# Mutational analysis of a nanobody designed against ribosomal protein bL25

The target is large ribosomal subunit protein bL25: MKNYTFSVNAMYRKKRGTNNSRKIRLKNKFPSVIYGHEPRISIPITLDHDTVFHLQKNKNFYLKNIKIKINLDVYFVKIKNVQWHPFKQKLLHIDFIIINNNTII

The starting nanobody, numbered sequentially along its chain, is: QVQLQESGGGLVQPGGSLRLSCTASESPAPIVRMGWYRQISGKERELVARINFANGGIDYSDSVKGRFTITRDNTKNTVYLQMNSLKRGDTAVYYCNALIVENGEAEEIWGQGTQVTVSS

This is the structural model for those sequences.
Amino acid sequence: MKNYTFSVNAMYRKKRGTNNSRKIRLKNKFPSVIYGHEPRISIPITLDHDTVFHLQKNKNFYLKNIKIKINLDVYFVKIKNVQWHPFKQKLLHIDFIIINNNTII
Amino acid sequence: QVQLQESGGGLVQPGGSLRLSCTASESPAPIVRMGWYRQISGKERELVARINFANGGIDYSDSVKGRFTITRDNTKNTVYLQMNSLKRGDTAVYYCNALIVENGEAEEIWGQGTQVTVSS
Repeated sequence: MKNYTFSVNAMYRKKRGTNNSRKIRLKNKFPSVIYGHEPRISIPITLDHDTVFHLQKNKNFYLKNIKIKINLDVYFVKIKNVQWHPFKQKLLHIDFIIINNNTII
Repeated sequence: QVQLQESGGGLVQPGGSLRLSCTASESPAPIVRMGWYRQISGKERELVARINFANGGIDYSDSVKGRFTITRDNTKNTVYLQMNSLKRGDTAVYYCNALIVENGEAEEIWGQGTQVTVSS
């Protein structure tokens, strides 16, 4: 059995000028971050809103391991924090944290 | 800004070995991953090998698996590419590549490239 319940494709948030977060939301995507332990790093990513919104309807999404795939890069993570729009059913941002390698195996 | 310094290219006979190195300059910007791409004359740049510093993952292209090995010096921002059993088809310019994080955005940076020529 795999060490994750959900799989999500993402993109790195790459430099494209100013106002990057605003552009991301206009294209039905939202910014997120993967936090590492060693090195201590915040990896900026972009997620597809509708894909993640459907996944999070299963409440295990908040509790179980998630595989984030960015081309060839694979991160096994858990949700650390979620930011919702105060008035709409719209995801604004998710903080993920990389889980310990011992937990993966 | 982070800069990459490459070394170790050259001329080698088929079946020979070379070792490339790439060092990233010191910077407060964390490095997510480092690796090597190559450009064979007349073709697009392709992945050779890379190591992800955040999760320890290593990726090789199928064409170099078992012959090339990427390693990291944890005390430096340096990666090495050990290239064994070199073939004429490995002749290319080899570029070091890194993904860094600066000001909340990912940035890809490239070295100047080093020529590897496999010929008798």

No binding measurements enter this account, and every structure and effect is a prediction.

1. The first mutant combines Ile31→Leu in CDR1 with Glu105→Ser and Ala106→Ile in CDR3. In the parent (the best design so far), Ile31 grazes target Ile41 and Glu105 rests against target Lys15, while Ala106 touches target Lys14 and forms backbone hydrogen bonds with target Arg13 and Lys15. The combination is predicted to reduce affinity and is discarded. No reliable binding mode emerges. A bulkier residue at 106 may disturb the backbone pairing, although the three effects cannot be separated.

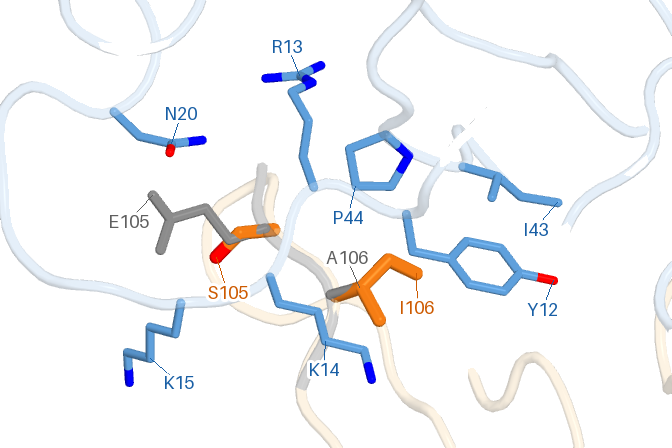
Ala106→Ile and Glu105→Ser overlaid on the parent's pose near target Arg13, Lys14 and Lys15, with old side chains gray, new ones orange and target residues blue. Throughout, dashed lines are the polar contacts of just the one model drawn; a bond that most other predictions lack is treated as absent in the text.

2. Gly104→Trp, Glu105→Val and Glu107→Asn all alter CDR3, where Gly104 lightly touches target Arg13 and Pro44, and both glutamates meet target Lys15, Glu107 only marginally. In this mutant the predicted interaction is greatly weakened, so the parent stays. Its placement is uncertain. Replacing a flexible glycine and removing negative charge beside a basic target loop could each contribute.

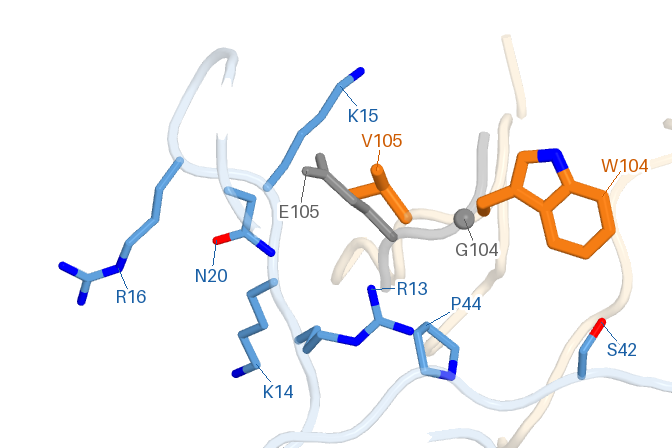
Glu105→Val and Gly104→Trp overlaid on the parent's pose, with target Arg13, Lys15 and Pro44.

3. Arg33→Leu in CDR1 joins Asn52→Tyr and Asp59→Glu in CDR2. All three original residues face target Asp73: Arg33 forms a salt bridge with it, Asn52 hydrogen-bonds to it and to target Tyr75, and Asp59 places a like charge nearby. The mutations are expected to impair binding severely and are dropped. The complex is poorly defined, plausibly because Asp73 loses its polar partners while the repulsion remains.

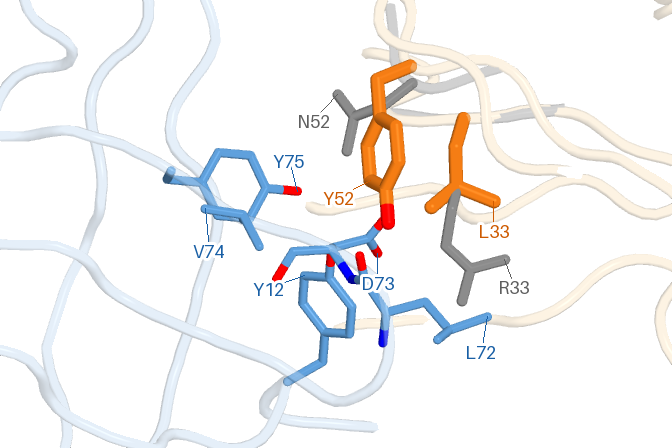
Asn52→Tyr and Arg33→Leu overlaid on the parent's pose, with target Asp73 and Tyr75.

4. Leu99→Thr changes a single CDR3 residue, which lies against the ring of target Tyr12. The computed effect is a large reduction in affinity, and leucine is kept. The mutant has no dependable position on the target. Threonine is shorter, more polar and branched at the β-carbon, so it probably cannot reproduce the contact.

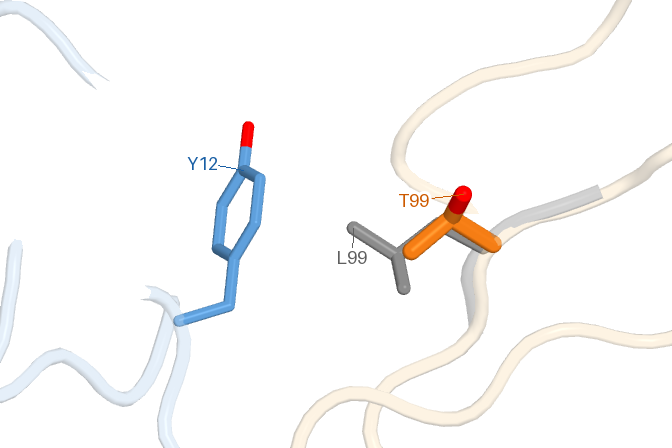
Leu99→Thr overlaid on the parent's pose beside target Tyr12.

5. Leu99→Ile keeps the size and hydrophobicity of the side chain touching target Tyr12 but moves its branch toward the backbone. The modelled interaction is much weaker, and the parent stands. Again no trustworthy complex forms. Since the two residues are isomers, the position appears to depend on shape as well as hydrophobicity.

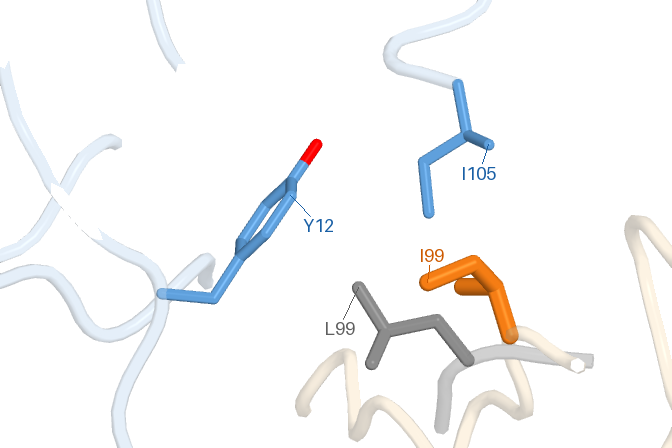
Leu99→Ile with target Tyr12 and Ile105.

6. Gly104→Ser and Glu107→Ser affect CDR3 residues with only glancing contacts, the former with target Arg13 and Pro44, the latter with target Lys15. The pair is predicted to impair binding strongly and is rejected. The nanobody cannot be placed with confidence. Such faint contacts hardly explain the loss, which may instead reflect loop conformation or charge.

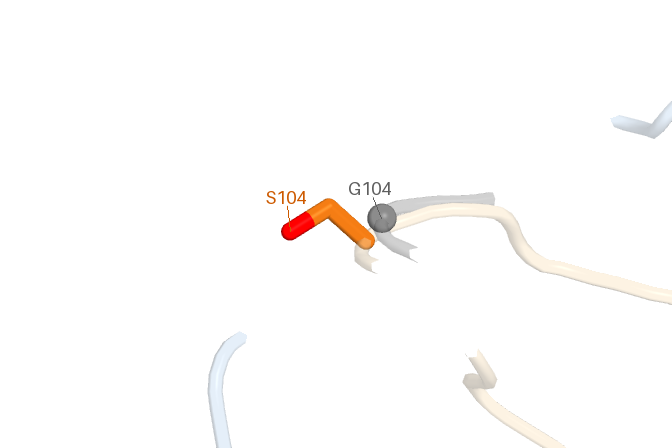
Gly104→Ser overlaid on the parent's pose, with no target residue close enough to be drawn.

7. Leu99→Phe offers target Tyr12 an aromatic neighbour in place of its aliphatic one. This is predicted to be a strongly affinity-reducing mutation, and it is not retained. Although aromatic rings often stack well, no convincing arrangement results. The larger, rigid side chain may not fit the space that leucine occupies.

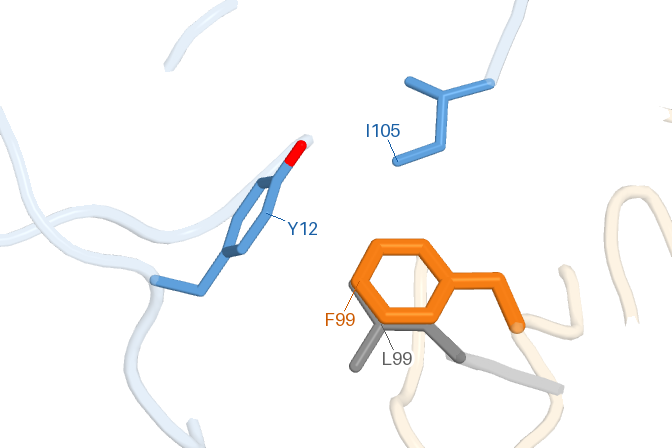
Leu99→Phe with target Tyr12 and Ile105.

8. Gly104→Leu, made alone, adds a hydrophobic side chain where the binder brushes target Arg13 and Pro44. The computed interaction is greatly weakened, so glycine stays. The binding mode is unresolved. Tryptophan and serine here also accompanied large losses, which suggests that the loop needs backbone angles or a tight turn that glycine best allows.

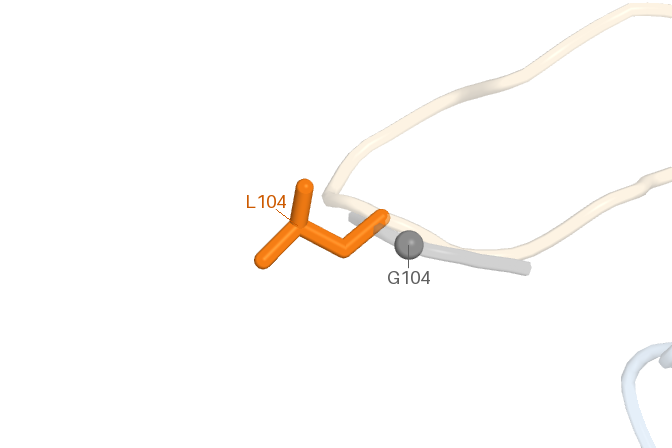
Gly104→Leu overlaid on the parent's pose, with no target residue within drawing range.

9. Asp59→Arg reverses the binder charge next to target Asp73, while Leu99→Lys puts a charged residue at the contact with target Tyr12. Together they are expected to impair binding greatly, and neither is kept. No stable docking is found. Every other replacement of Leu99 is damaging alone, so lysine could account for the result and mask any benefit of the charge reversal.

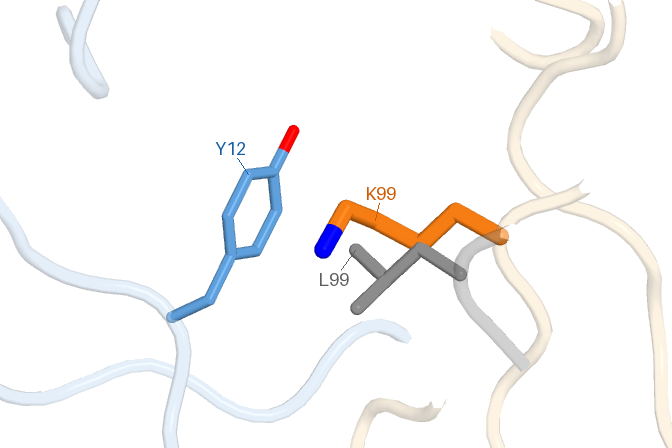
Leu99→Lys beside target Tyr12.

10. Ala106→Arg enlarges the binder residue that touches target Lys14 and pairs with the backbone of target Arg13 and Lys15. The prediction is a steep fall in affinity, leaving the parent in place. The mutant lacks a credible bound structure. Close backbone pairing probably leaves little room, consistent with the isoleucine mutant, and arginine also brings positive charge to an already basic segment.

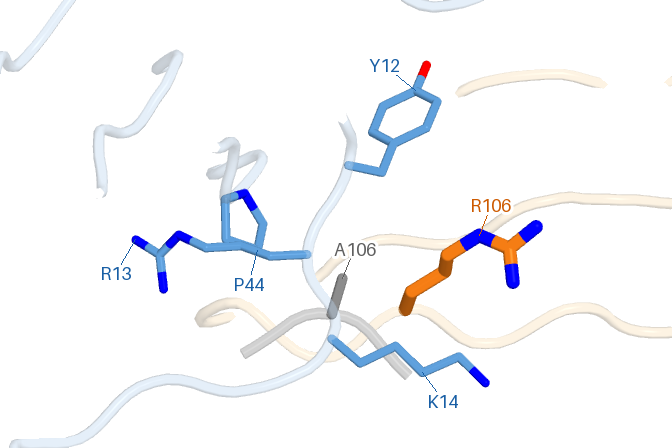
Ala106→Arg with target Tyr12, Arg13, Lys14 and Pro44.

11. Pro30→Gln and Val32→Ser in CDR1 are combined with Arg50→Ser in CDR2. Pro30 contacts target Ile41, Val32 contacts target Ile41 and Ile43, and Arg50 lies along target Leu72 and forms a salt bridge with target Asp73. The predicted strength of the interaction is roughly preserved, and without a gain the parent remains. The nanobody binds differently, however: Gln30 meets target Ile105, Ser32 hydrogen-bonds to the backbone of target Ile104, and Ser50 has no persistent partner. These contacts at the target's C-terminus mean that the result does not show the old residues to be dispensable at the original site.

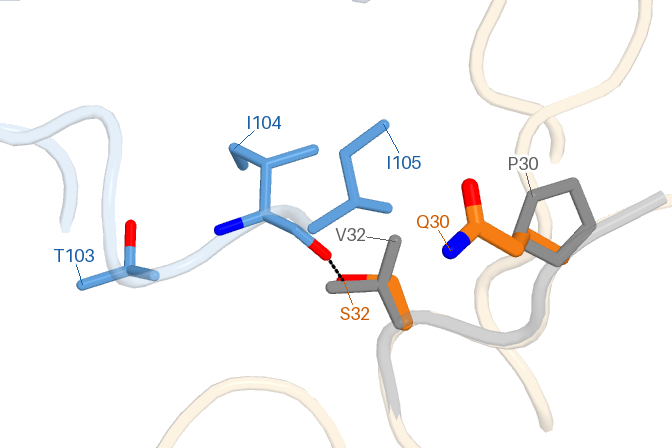
Val32→Ser and Pro30→Gln, with the parent overlaid on the new pose, near target Thr103, Ile104 and Ile105.

12. Asn52→Ser shortens the binder residue that hydrogen-bonds to target Asp73 and Tyr75, and Glu105→Gln neutralises the one beside target Lys15. The mutations probably impair binding severely, according to the prediction, and are discarded. No well-defined complex results. Serine may be too short to reach the partners of asparagine, but its effect is not isolated.

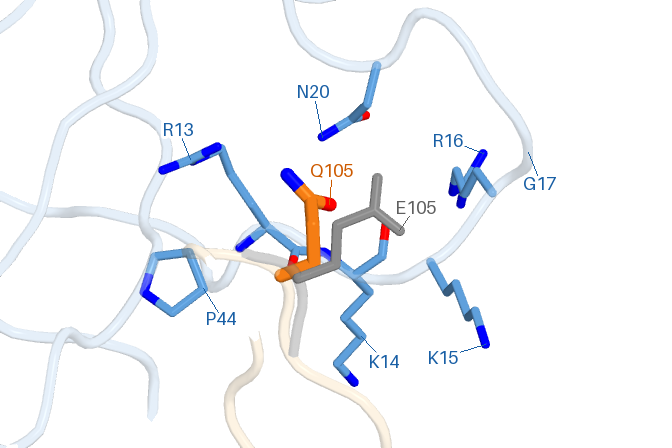
Glu105→Gln overlaid on the parent's pose, with target Lys14, Lys15 and Arg16.

13. Glu105→Asp retains the binder's charge next to target Lys15 on a shorter side chain. The mutation is modelled as affinity-reducing and is not adopted. The nanobody shifts, with Asp105 touching target Lys14 and Lys15 and hydrogen-bonding to the backbone of target Arg16, while binder Ala106 gains a contact with target Pro44. These added contacts do not explain the decline, but negative charge alone is evidently insufficient here.

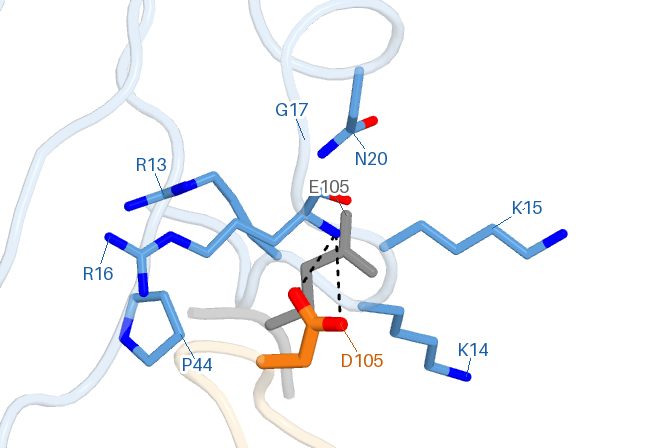
Glu105→Asp with target Lys14, Lys15 and Arg16.

14. Asn52→Thr and Leu99→Ile introduce β-branched residues at the hydrogen bonds to target Asp73 and Tyr75 and at the contact with target Tyr12, respectively. The predicted interaction is far weaker, and the parent is unchanged. The mutant's orientation is indeterminate. Leu99→Ile causes a large loss by itself, so little can be inferred about threonine.

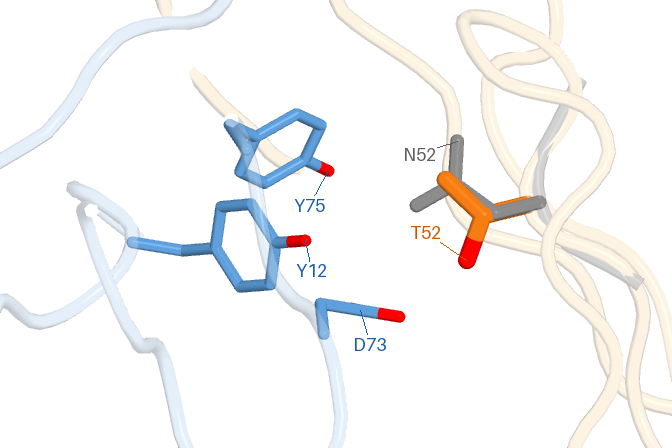
Asn52→Thr overlaid on the parent's pose, with target Tyr12, Asp73 and Tyr75.

15. Arg50→Tyr replaces the CDR2 residue that touches target Leu72 and forms a salt bridge with target Asp73, while Asn103→Arg alters a CDR3 residue with no lasting target contact. The pair is predicted to improve binding, and this mutant becomes the parent. Tyr50 lies against both Leu72 and Asp73 and hydrogen-bonds to the side chain and backbone of the latter; Arg103 still has no steady partner. A ring bearing a hydroxyl plausibly suits this mixed hydrophobic and polar patch, though neither mutation is tested alone.

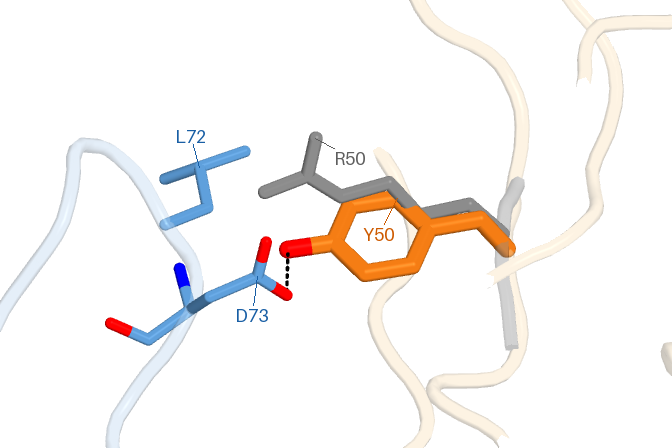
Arg50→Tyr with target Leu72 and Asp73.

16. Arg33→Tyr makes the same substitution in CDR1, at the residue that forms a salt bridge with target Asp73 in the starting design. The computed result is a large loss of affinity, so arginine is retained. No reliable complex is obtained. Together with the earlier leucine mutant, this suggests that position 33 needs the charge or reach of arginine, perhaps to offset the nearby binder Asp59.

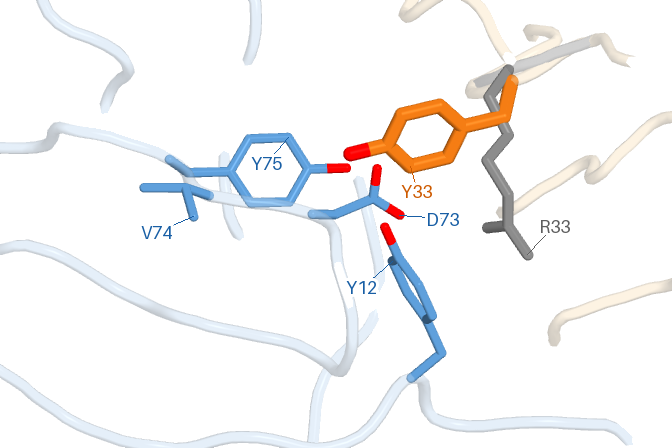
Arg33→Tyr overlaid on the parent's pose, with target Tyr12, Asp73 and Tyr75.

17. Pro28→Ile changes a CDR1 residue that has no consistent contact with the target. In this mutant the predicted interaction is strengthened, and it becomes the new parent. Ile28 makes no steady contact either, so the gain has no direct explanation at the interface. Removing the backbone constraint of proline may let CDR1 settle more favorably.

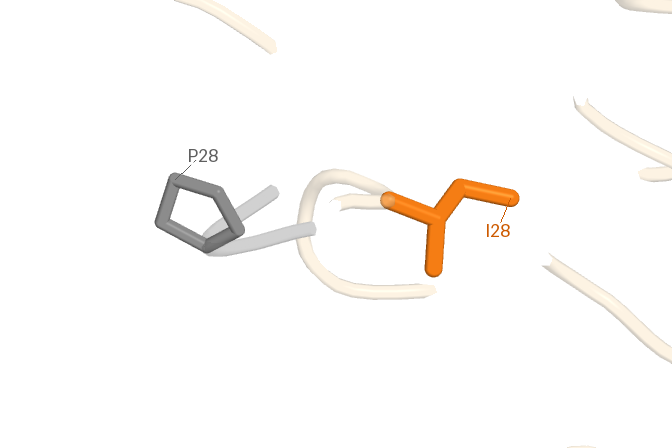
Pro28→Ile, with the parent overlaid on the new pose and no target residue near enough to be drawn.

18. Tyr50→Gln and Phe53→Pro in CDR2 accompany Ala106→Arg in CDR3. Tyr50 contacts target Leu72 and hydrogen-bonds to target Asp73, Phe53 skims target Glu38 and Pro39, and Ala106 pairs with the target backbone at Arg13 and Lys15 while touching Lys14. The set is expected to impair binding greatly and is rejected. The docking is uncertain. Ala106→Arg alone was very damaging in an earlier parent, so the cost of the other two mutations is unknown.

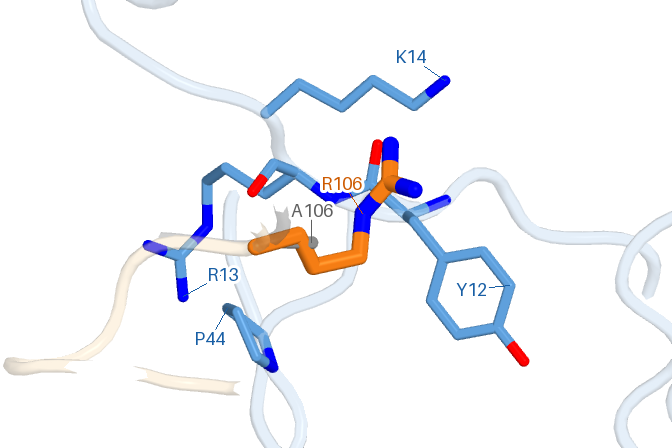
Ala106→Arg overlaid on the parent's pose, with target Tyr12, Arg13, Lys14 and Pro44.

19. Val32→Ile, Ala54→Val and Glu105→Ser place one mutation in each CDR. In the current parent, Val32 contacts target Tyr12 and Ile43, and Glu105 contacts target Lys15. Ala54 only loosely approaches target Glu38, Pro39, Ile41, Ile43, Tyr75 and Ile98. The combination is predicted to enhance affinity and is carried forward. Ile32 keeps the same partners, Val54 sits firmly against target Ile41, Ile43 and Tyr75, and Ser105 touches target Lys14, Lys15 and Arg16, hydrogen-bonding to the last. Binder Asn52 loses its packing with target Tyr75 but keeps the hydrogen bond. Better filling of the hydrophobic surface and the new bond to Arg16 may both help, although no single mutation can be credited. The presence of Glu105→Ser here and in mutant 1 shows how much an outcome can depend on the accompanying residues.

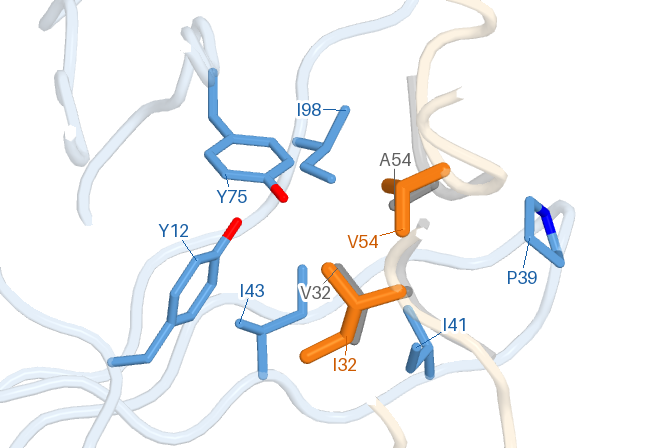
Ala54→Val and Val32→Ile with target Tyr12, Ile41, Ile43 and Tyr75.

The best design overall is mutant 19, which carries Pro28→Ile, Val32→Ile, Arg50→Tyr, Ala54→Val, Asn103→Arg and Glu105→Ser. Its interface is modelled with confidence, and its predicted binding is far better than that of the starting nanobody.

Its sequence is: QVQLQESGGGLVQPGGSLRLSCTASESIAPIIRMGWYRQISGKERELVAYINFVNGGIDYSDSVKGRFTITRDNTKNTVYLQMNSLKRGDTAVYYCNALIVERGSAEEIWGQGTQVTVSS

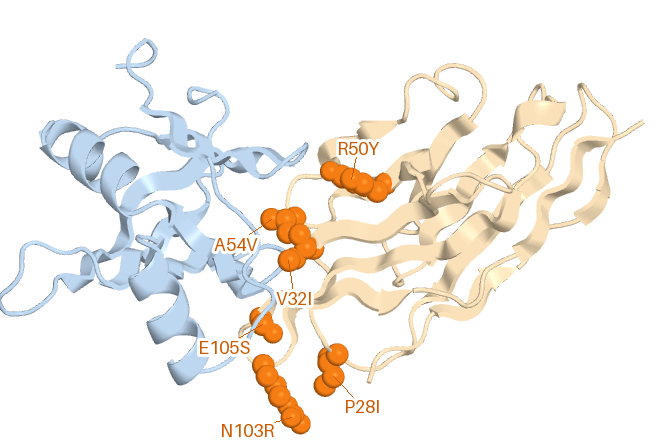
The whole final complex, with the target pale blue, the binder pale orange and side chains that differ from the start shown as orange spheres.

The predictions favor a binder that serves three regions of bL25. The hydrophobic surface of target Tyr12, Ile41, Ile43, Pro44 and Tyr75 is covered by compact nonpolar side chains: binder Pro30, Ile32, Val54, Leu99 and Val101. Position 99 appears to need leucine specifically, since shorter, isomeric and aromatic replacements all lower predicted affinity sharply.

Around target Leu72 to Tyr75, the predictions favor hydrogen-bonding groups. Binder Tyr50 lies against Leu72 and bonds to Asp73, Asn52 bonds to Asp73 and Tyr75, and Asn55 reaches the backbone of Val74. Binder Arg33 is best retained, although its salt bridge is not among the final contacts.

The basic target loop from Arg13 to Arg16 is held by CDR3, through backbone hydrogen bonds from Glu102, Gly104 and Ala106, contacts from Arg103 and Ser105, and salt bridges from Glu107 to target Arg16 and Glu108 to target Lys14. Here the predictions favor small residues at binder positions 104 to 106, followed by acidic ones. They argue against any side chain at 104, bulk or positive charge at 106, and even conservative replacement of Leu99.